# Designing a minibinder for a Pedobacter N-acetyltransferase domain

The target is an N-acetyltransferase domain-containing protein from an unclassified Pedobacter.

Target sequence: MYIIRRATIDDVEAIRNIAEKAWLTGHFNSRERQHALLTLEQVYSAEEIKVLLQGKVQCFLLIEDTLQPVGFISWSVEPLAFFIHQTYCLPSTQGKGYVSLLINEVLRIAAQEGKKIVDLKISSTQVNFKYYFNLGFELVTDGIIKRSDKSPAEFLFRRHLP

Starting binder sequence: MSRIERIVARIAERLAELLRRDPRLRVTIAQRGDIAVVTVRDEDGDTDWVLIQRDPDDPDRVIVQNDDDSDLGRLAKRARDEVLREVGQ

The predicted pose of the binder on its target:
């Protein structure tokens, strides 16, 4: 049984723990794990999450399974759009469709708030384009972003709302 | 335009040419530098894709990627092999 709800400041540690566990999945050596942890601390520390929630800079939903937080999604609001920033679910929930449930709830909220589009970016290191096509997103034609030869490319996906 | 960028573009165009032999398919190409994505949508709205890029493990090579072992993935590898044969790699 799952429940999706808005996050509050009391959820900062749960969000951080979910992000950490999802971020470390697939890292096989101590250098990769150390680099991943440093990146996570720079971008998504508990303090950063707290600032995002308290300042209402981003909105968060949690998904709970049997009363346990197991995933979250965050987005920012613009006049005609939502931009999804982070979507993570615990590796133990793989195959339960919780990422799609979170994304679909954000799409419902965006439509309810009169938004015209929902955008997200995915990294070339996580090439799961068909998943987003099945959720109704399209790759934006000029949406391939490559900042340098040494950084992964990013791909801008857009869902149009009625 | 670098050699790899030209090869990536040619593979994307060749794949699109092969796919467009079926007029029921809508095929689009997005490209920036040495990365291209070919998307294909059928009459039912089902969308699939091929990513064409420089091999991250061997910067002198070009790879094609798809989610699974599929007819589209095999067609993409055919398009790549045809282009590479033409350019002498």
């Amino acid at each position: 049984m799952y429940i999706i709800r808005r996050a509050t400041i009391d959820d900062v540690e749960a969000i951080r723990n979910i992000a950490e566990k999802a971020w470390l999945t697939g890292h096989f050596n101590s250098r990769e794990r150390q680099h991943a942890l440093l990146t996570l601390e720079q971008v998504y520390s508990a303090e950063e999450i707290k600032v995002l929630l308290q300042g209402k800079v981003q909105c968060f939903l949690l998904i709970e399974d049997t009363l346990q937080p197991v995933g979250f999604i965050s987005w920012s609001v613009e006049p005609l759009a939502f931009f999804i920033h982070q979507t993570y679910c615990l590796p133990s929930t793989q195959g339960k469709g919780y990422v799609s449930l979170l994304i679909n709830e954000v799409l419902r909220i965006a439509a309810q708030e009169g938004k015209k589009i929902v955008d997200l970016k995915i990294s070339s290191t996580q090439v799961n384009f068909k998943y987003y096509f099945n959720l109704g997103f399209e790759l934006v034609t000029d949406g391939i972003i490559k900042r340098s030869d040494k950084s992964p490319a990013e791909f801008l996906f857009r869902r149009h709302l009625p | 335009m670098s050699r790899i960028e030209r090869i990536v573009a040619r593979i994307a165009e060749r794949l699109a040419e092969l796919l467009r032999r079926d007029p029921r398919l809508r095929v689009t190409i997005a490209q920036r530098g040495d990365i291209a994505v070919v998307t294909v949508r059928d009459e039912d709205g089902d969308t699939d894709w091929v990513l064409i890029q420089r091999d991250p493990d061997d910067p002198d090579r070009v790879i094609v990627q798809n989610d699974d072992d599929s007819d589209l993935g095999r067609l993409a590898k055919r398009a790549r092999d045809e282009v590479l044969r033409e350019v002498g790699q």

Every structure and outcome here is a computed prediction, and none comes from a binding measurement.

## The binder's first and third strands

Q: Would the binder bind better or worse after R32S and L51V?

A: Far worse, according to the prediction. In the starting design, the binder's R32 lies against the target's I144 and hydrogen-bonds to its backbone, while the binder's L51 rests on the target's F155. Both replacements are shorter and may fall short of these partners, but the variant has no reliable pose to confirm that. The starting design remains the parent sequence, the best so far and the one on which the next variant is built.

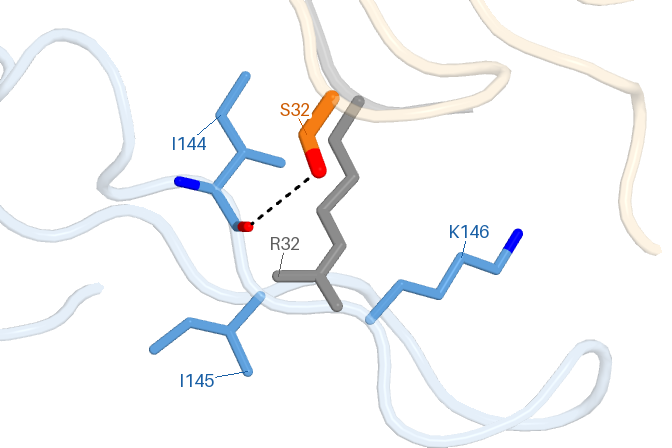
R32S beside the target's I144, I145 and K146, with the old side chain in gray, the new one in orange and target residues in blue. Here and below, any dashes link polar atoms that lie close in one sampled model; only those that persist from model to model count as bonds in the text.

Q: Do T47D and D67N make this a weaker binder of the target?

A: Yes, it is predicted to be much weaker, and both edits are dropped. The binder's T47 sits against the target's F133, whereas its loop residue D67 only grazes the target's V127, N128 and K130. A charged aspartate plausibly suits an aromatic ring less well than threonine does. The variant cannot be placed with confidence, however, and the two edits cannot be judged separately.

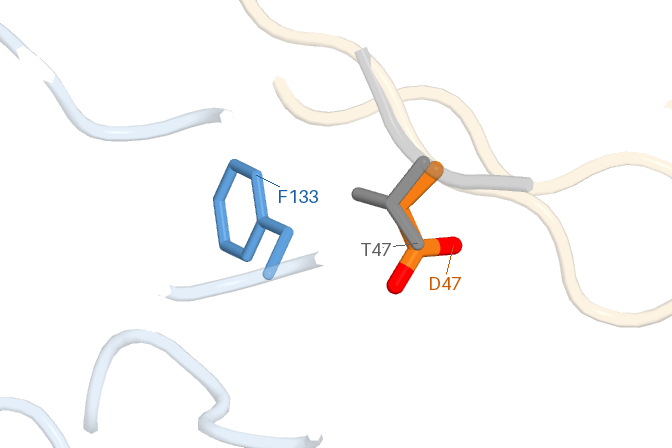
T47D near the target's F133, with the variant overlaid on the parent's pose.

Q: Does the combination of R32I and D67E strengthen binding?

A: No, modelled binding gets weaker, and the parent sequence stands. Isoleucine at binder position 32 is hydrophobic but lacks the reach and polar tip that arginine brings to the target's I144. Glutamate at 67 keeps the negative charge on a longer side chain. Losing the arginine may be the cost, though no trustworthy pose is available to show it.

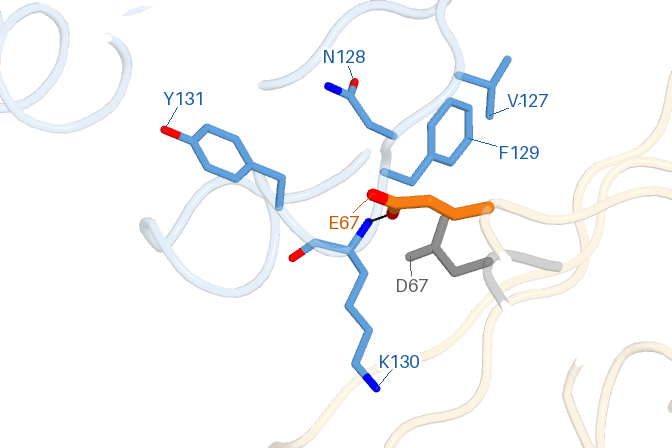
D67E alongside the target's V127 through Y131.

## The loop at binder position 33 and the nearby strands

Q: Comment on whether Q31L, G33M and W49Y together favor or disfavor binding.

A: They are predicted to favor it, and this variant becomes the parent sequence. The binder's G33 has no stable contact, but methionine there reaches the target's K146, S148 and D149. A long, flexible side chain can settle along such a loop, and the added surface is a plausible source of the gain.

Tyrosine at binder position 49 keeps tryptophan's contacts with the target's V127, F129 and F133, though not with K130 in this model. L31, like the glutamine before it, only brushes the target's I144. The binder's R32 loses its hydrogen bond to the I144 backbone, so that particular bond appears dispensable.

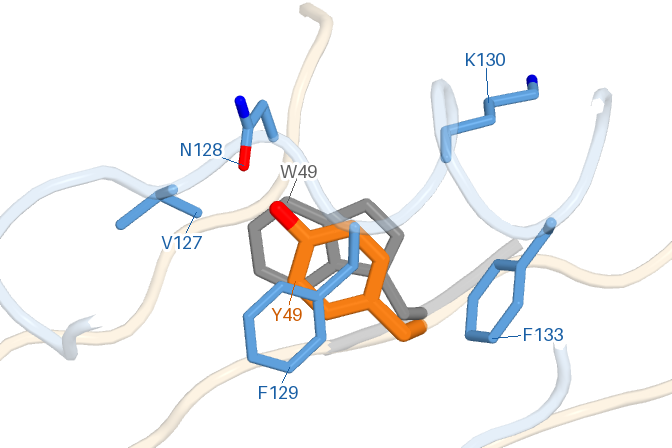
W49Y among the target's V127, F129, K130 and F133.

Q: If a variant with A30S, T47Q and Q53E were built, would it beat the parent sequence?

A: Most likely, yes. It is predicted to bind better, and all three edits carry forward. Serine at binder position 30 keeps alanine's contact with the target's I144 and adds a hydrogen bond to the backbone of T141. Glutamine at 47 still lies on the target's F133 and is long enough to hydrogen-bond to the backbone of F137.

Both edits thus add a polar bond without giving up packing, which may explain the improvement. The binder's D48 also forms a salt bridge with the target's K130, as it does in the starting design. Position 53 has no lasting contact before or after.

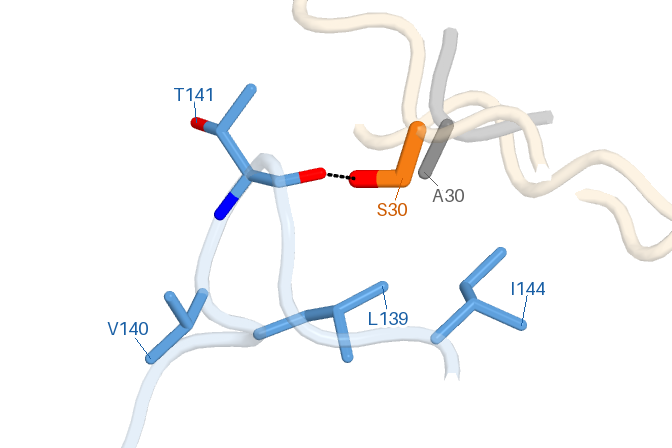
A30S next to the target's L139, V140, T141 and I144.

## Around binder position 49

Q: Suppose Q47V and Y49F were introduced. What would happen to binding?

A: It would probably weaken sharply, so neither edit is kept. Valine at binder position 47 still touches the target's F133 but has no polar group for the F137 backbone. Phenylalanine at 49 stays on the target's V127, F129 and F133 but loses the contact with K130 that tyrosine makes in the current parent. Either loss could matter. New contacts, from the binder's R54 to the target's D149 backbone and from the binder's D67 to the target's N128, evidently do not compensate.

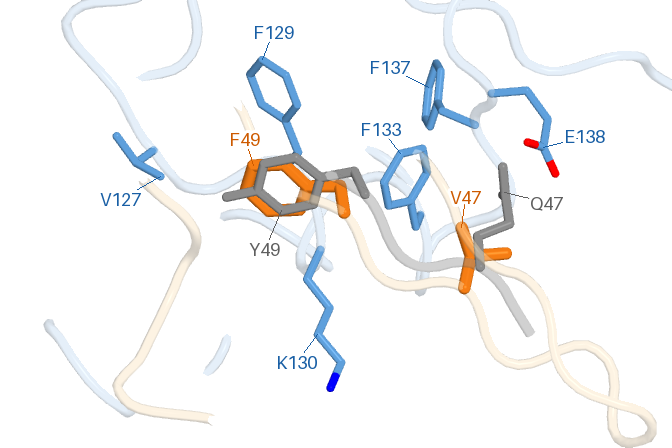
Y49F and Q47V with the target's F129, K130, F133, F137 and E138.

Q: Would the binder do better or worse with L31F, V37A and L51Y?

A: Much worse, the prediction says, and the parent sequence is unchanged. The binder's V37 nestles against the target's F129, L139 and F155, its L51 meets V127 and F155, and its L31 scarcely reaches I144. Alanine may leave a gap in this hydrophobic patch, and tyrosine may crowd it. Both are guesses, since the variant finds no convincing pose.

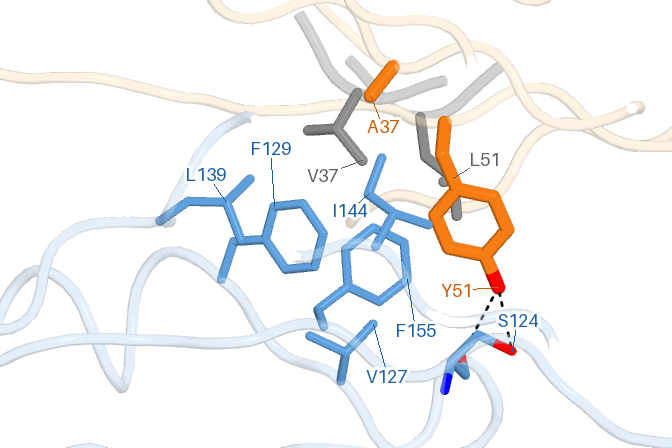
L51Y and V37A near the target's V127, F129, L139, I144 and F155.

Q: Is the binder weaker with E5G, Y49F and L51V?

A: Yes, far weaker in the model, and the edits are discarded. E5G removes a negative charge close to the target's D149, which ought to ease repulsion, but glycine may also destabilize the binder's first helix. Valine at binder position 51 keeps the target's F155 and loses V127, while F49 again loses the target's K130. The binder's V37 gains a contact with the target's I144, but the net effect is unfavorable.

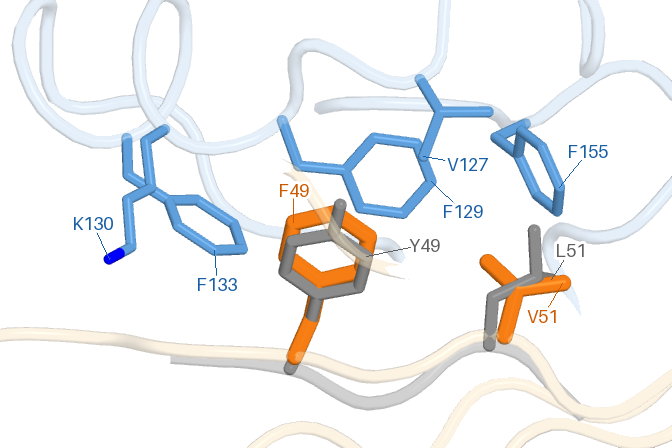
Y49F and L51V facing the target's V127, F129, K130, F133 and F155.

Q: Do M33S, Y49F and R54N strengthen binding to the target?

A: No, predicted binding falls steeply, and the parent sequence stays. Serine at binder position 33 gives up methionine's hold on the target's K146, S148 and D149, and N54 loses arginine's faint contact with D149. As before, F49 misses the target's K130.

Y49F has now appeared in three variants that fare badly. This suggests that a polar group on the ring helps, as both tyrosine and tryptophan have one, but Y49F is always accompanied by other edits that could be responsible.

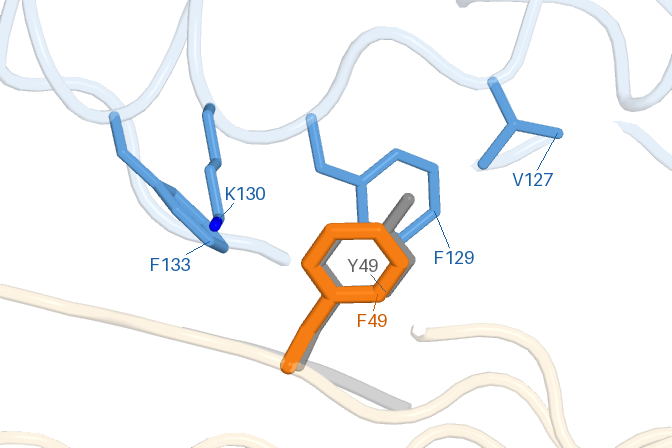
Y49F beside the target's V127, F129, K130 and F133.

Q: Comment on whether D48V, Y49H and L51I favor or disfavor binding.

A: They strongly disfavor it in the prediction and are not retained. Valine cannot form the salt bridge that the binder's D48 makes with the target's K130. Histidine at 49 offers a smaller, more polar ring to the target's F129 and F133, and isoleucine at 51 changes the shape presented to V127 and F155. The pose is too uncertain to show which change matters.

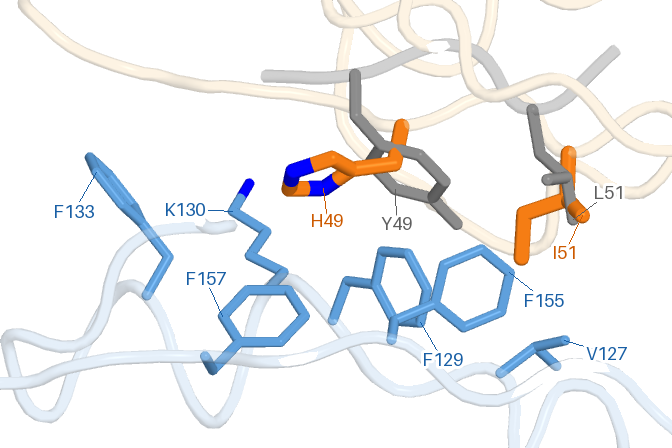
Y49H and L51I with the target's V127, F129, F133, F155 and F157.

Q: Assuming the D48H and Q65E variant were built, would it outdo the parent sequence?

A: Most likely, yes. Its predicted binding is better, and it becomes the new parent sequence. The edited residues do not explain why: the binder's H48 gives up the salt bridge and only skims the target's K130 and F133, and position 65 makes no stable contact either way.

The gain may come from a shift across the interface. The binder's R32 now lies against the target's K146, its V37 reaches I144, and its R54 hydrogen-bonds to the backbone of D149. Meanwhile the binder's Y49 loses the target's V127 and K130, and its L51 loses F155. Those contacts and the salt bridge therefore seem optional, so losing K130 is an incomplete explanation for the Y49F variants.

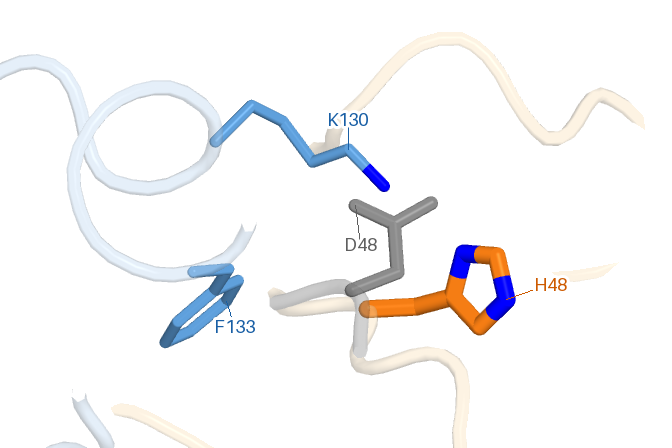
D48H near the target's K130 and F133.

## The binder's second strand and its neighbors

Q: Suppose the binder carried R32Y, D34W and V37F. What would become of its binding?

A: It would probably weaken greatly, and the parent sequence is retained. In the parent, the binder's R32 lies along the target's I144 and K146 and hydrogen-bonds to the K146 backbone, while its D34 forms a salt bridge with K146. The binder's V37 fits among the target's F129, L139, I144 and F155. Three bulky rings may crowd these sites as well as removing the salt bridge, although no dependable pose emerges.

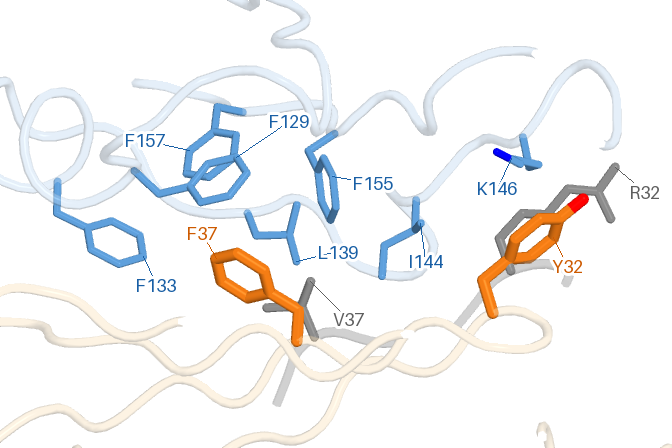
V37F and R32Y with the target's F129, L139, I144, K146 and F155.

Q: Would binding be better or worse after V37E, R41F and Q47R?

A: Far worse, as modelled, so none is carried forward. The variant has no credible pose, leaving only inference from the parent. Glutamate at binder position 37 would bring a charge into the hydrophobic patch, and phenylalanine at 41 cannot keep arginine's salt bridge with the target's E138. Arginine at 47 may fit poorly where glutamine rests on the target's F133 and E138 and hydrogen-bonds to the F137 backbone.

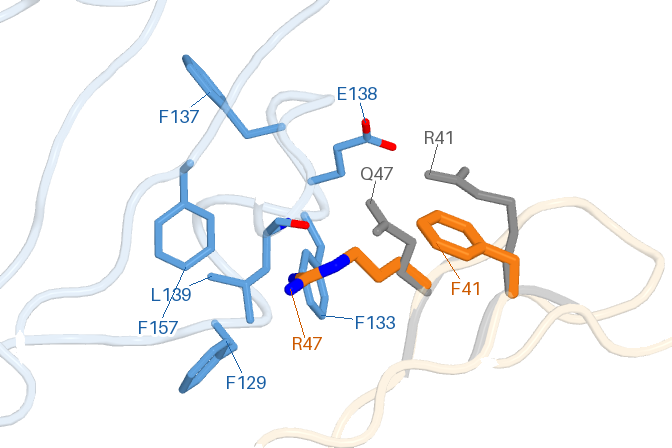
Q47R and R41F near the target's F133, F137, E138 and L139, with the variant overlaid on the parent's pose.

Q: Would S30T, I35L and V37K make it a weaker binder?

A: Yes, a much weaker one by prediction, and the parent sequence holds. Two of the edits are mild: T30 keeps a hydroxyl where the binder's serine bonds to the target's T141, and L35 reshapes the side chain lying on the target's A153 and F155. Lysine at 37 is the likeliest cause, because burying a charge among nonpolar residues is costly. The pose is unreliable, though, and the edit is not tested alone.

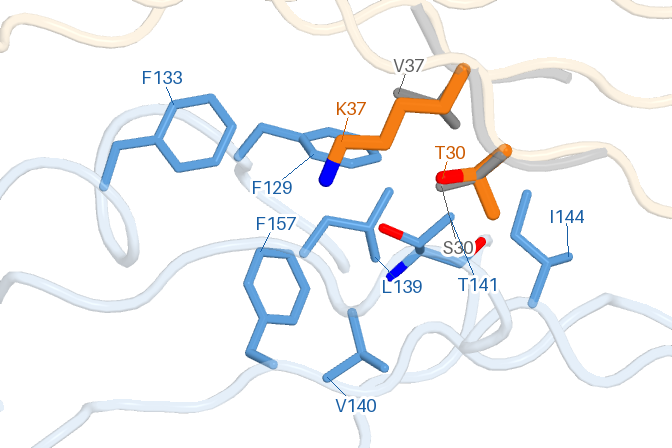
V37K and S30T near the target's F129, L139, T141 and I144, with the variant overlaid on the parent's pose.

Q: Do D34T and R41P strengthen the binder's hold on the target?

A: No, computed binding is far weaker, and both edits are set aside. The binder's T34 trades the salt bridge with the target's K146 for a hydrogen bond to D149, and its P41 loses the salt bridge with E138.

Proline may also distort the binder's strand. Consistent with that, the binder's V37 parts from the target's I144, its T39 leaves L139, and its Q47 loses the bond to the F137 backbone. A new salt bridge from the binder's R54 to the target's D149 does not offset the losses.

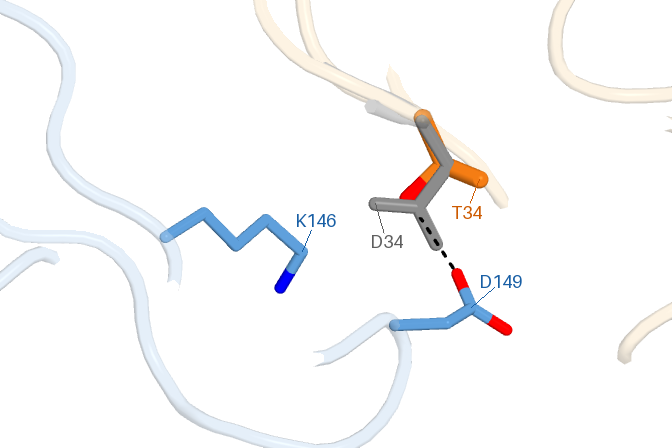
D34T beside the target's K146 and D149.

## The resulting design

The best design overall is the variant that adds D48H and Q65E to the previously kept Q31L, G33M, W49Y, A30S, T47Q and Q53E. It is predicted to bind far better than the starting design, with a confidently modelled interface.

Final binder sequence: MSRIERIVARIAERLAELLRRDPRLRVTISLRMDIAVVTVRDEDGDQHYVLIERDPDDPDRVIVENDDDSDLGRLAKRARDEVLREVGQ

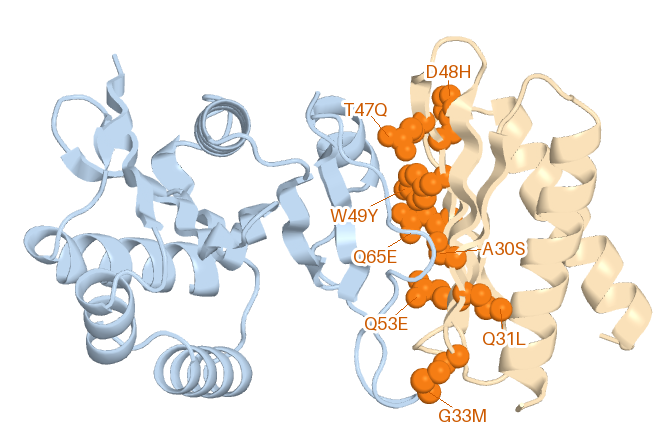
The whole final complex, with the target in pale blue, the binder in pale orange and side chains that differ from the start as orange spheres.

## What this target wants from a binder

The predictions favor a hydrophobic center bordered by polar contacts, although every variant combines edits and no single preference is isolated. At the center, they favor a compact, branched valine at binder position 37, facing the target's F129, L139, I144 and F155, with isoleucine at 35 on A153 and F155. At binder position 49, tyrosine suits the target's F129 and F133, and tryptophan also occupies that site.

Around this center, the predictions favor side chains that both pack and reach the target's backbone: serine at 30 for T141, arginine at 32 for K146, and glutamine at 47 for F137. A long methionine at 33 covers the target's K146, S148 and D149, and arginine at 54 bonds to the D149 backbone. The binder's D34 and R41 supply charges opposite to the target's K146 and E138, whereas a salt bridge from position 48 to the target's K130 appears unnecessary.

The predictions argue against a smaller, bulkier or charged residue at binder position 37, phenylalanine or histidine at 49, and proline in the strand at 41. They also favor leaving the binder's R32, Q47 and L51 in place, since every variant that replaces one of them is predicted to bind less well than its parent.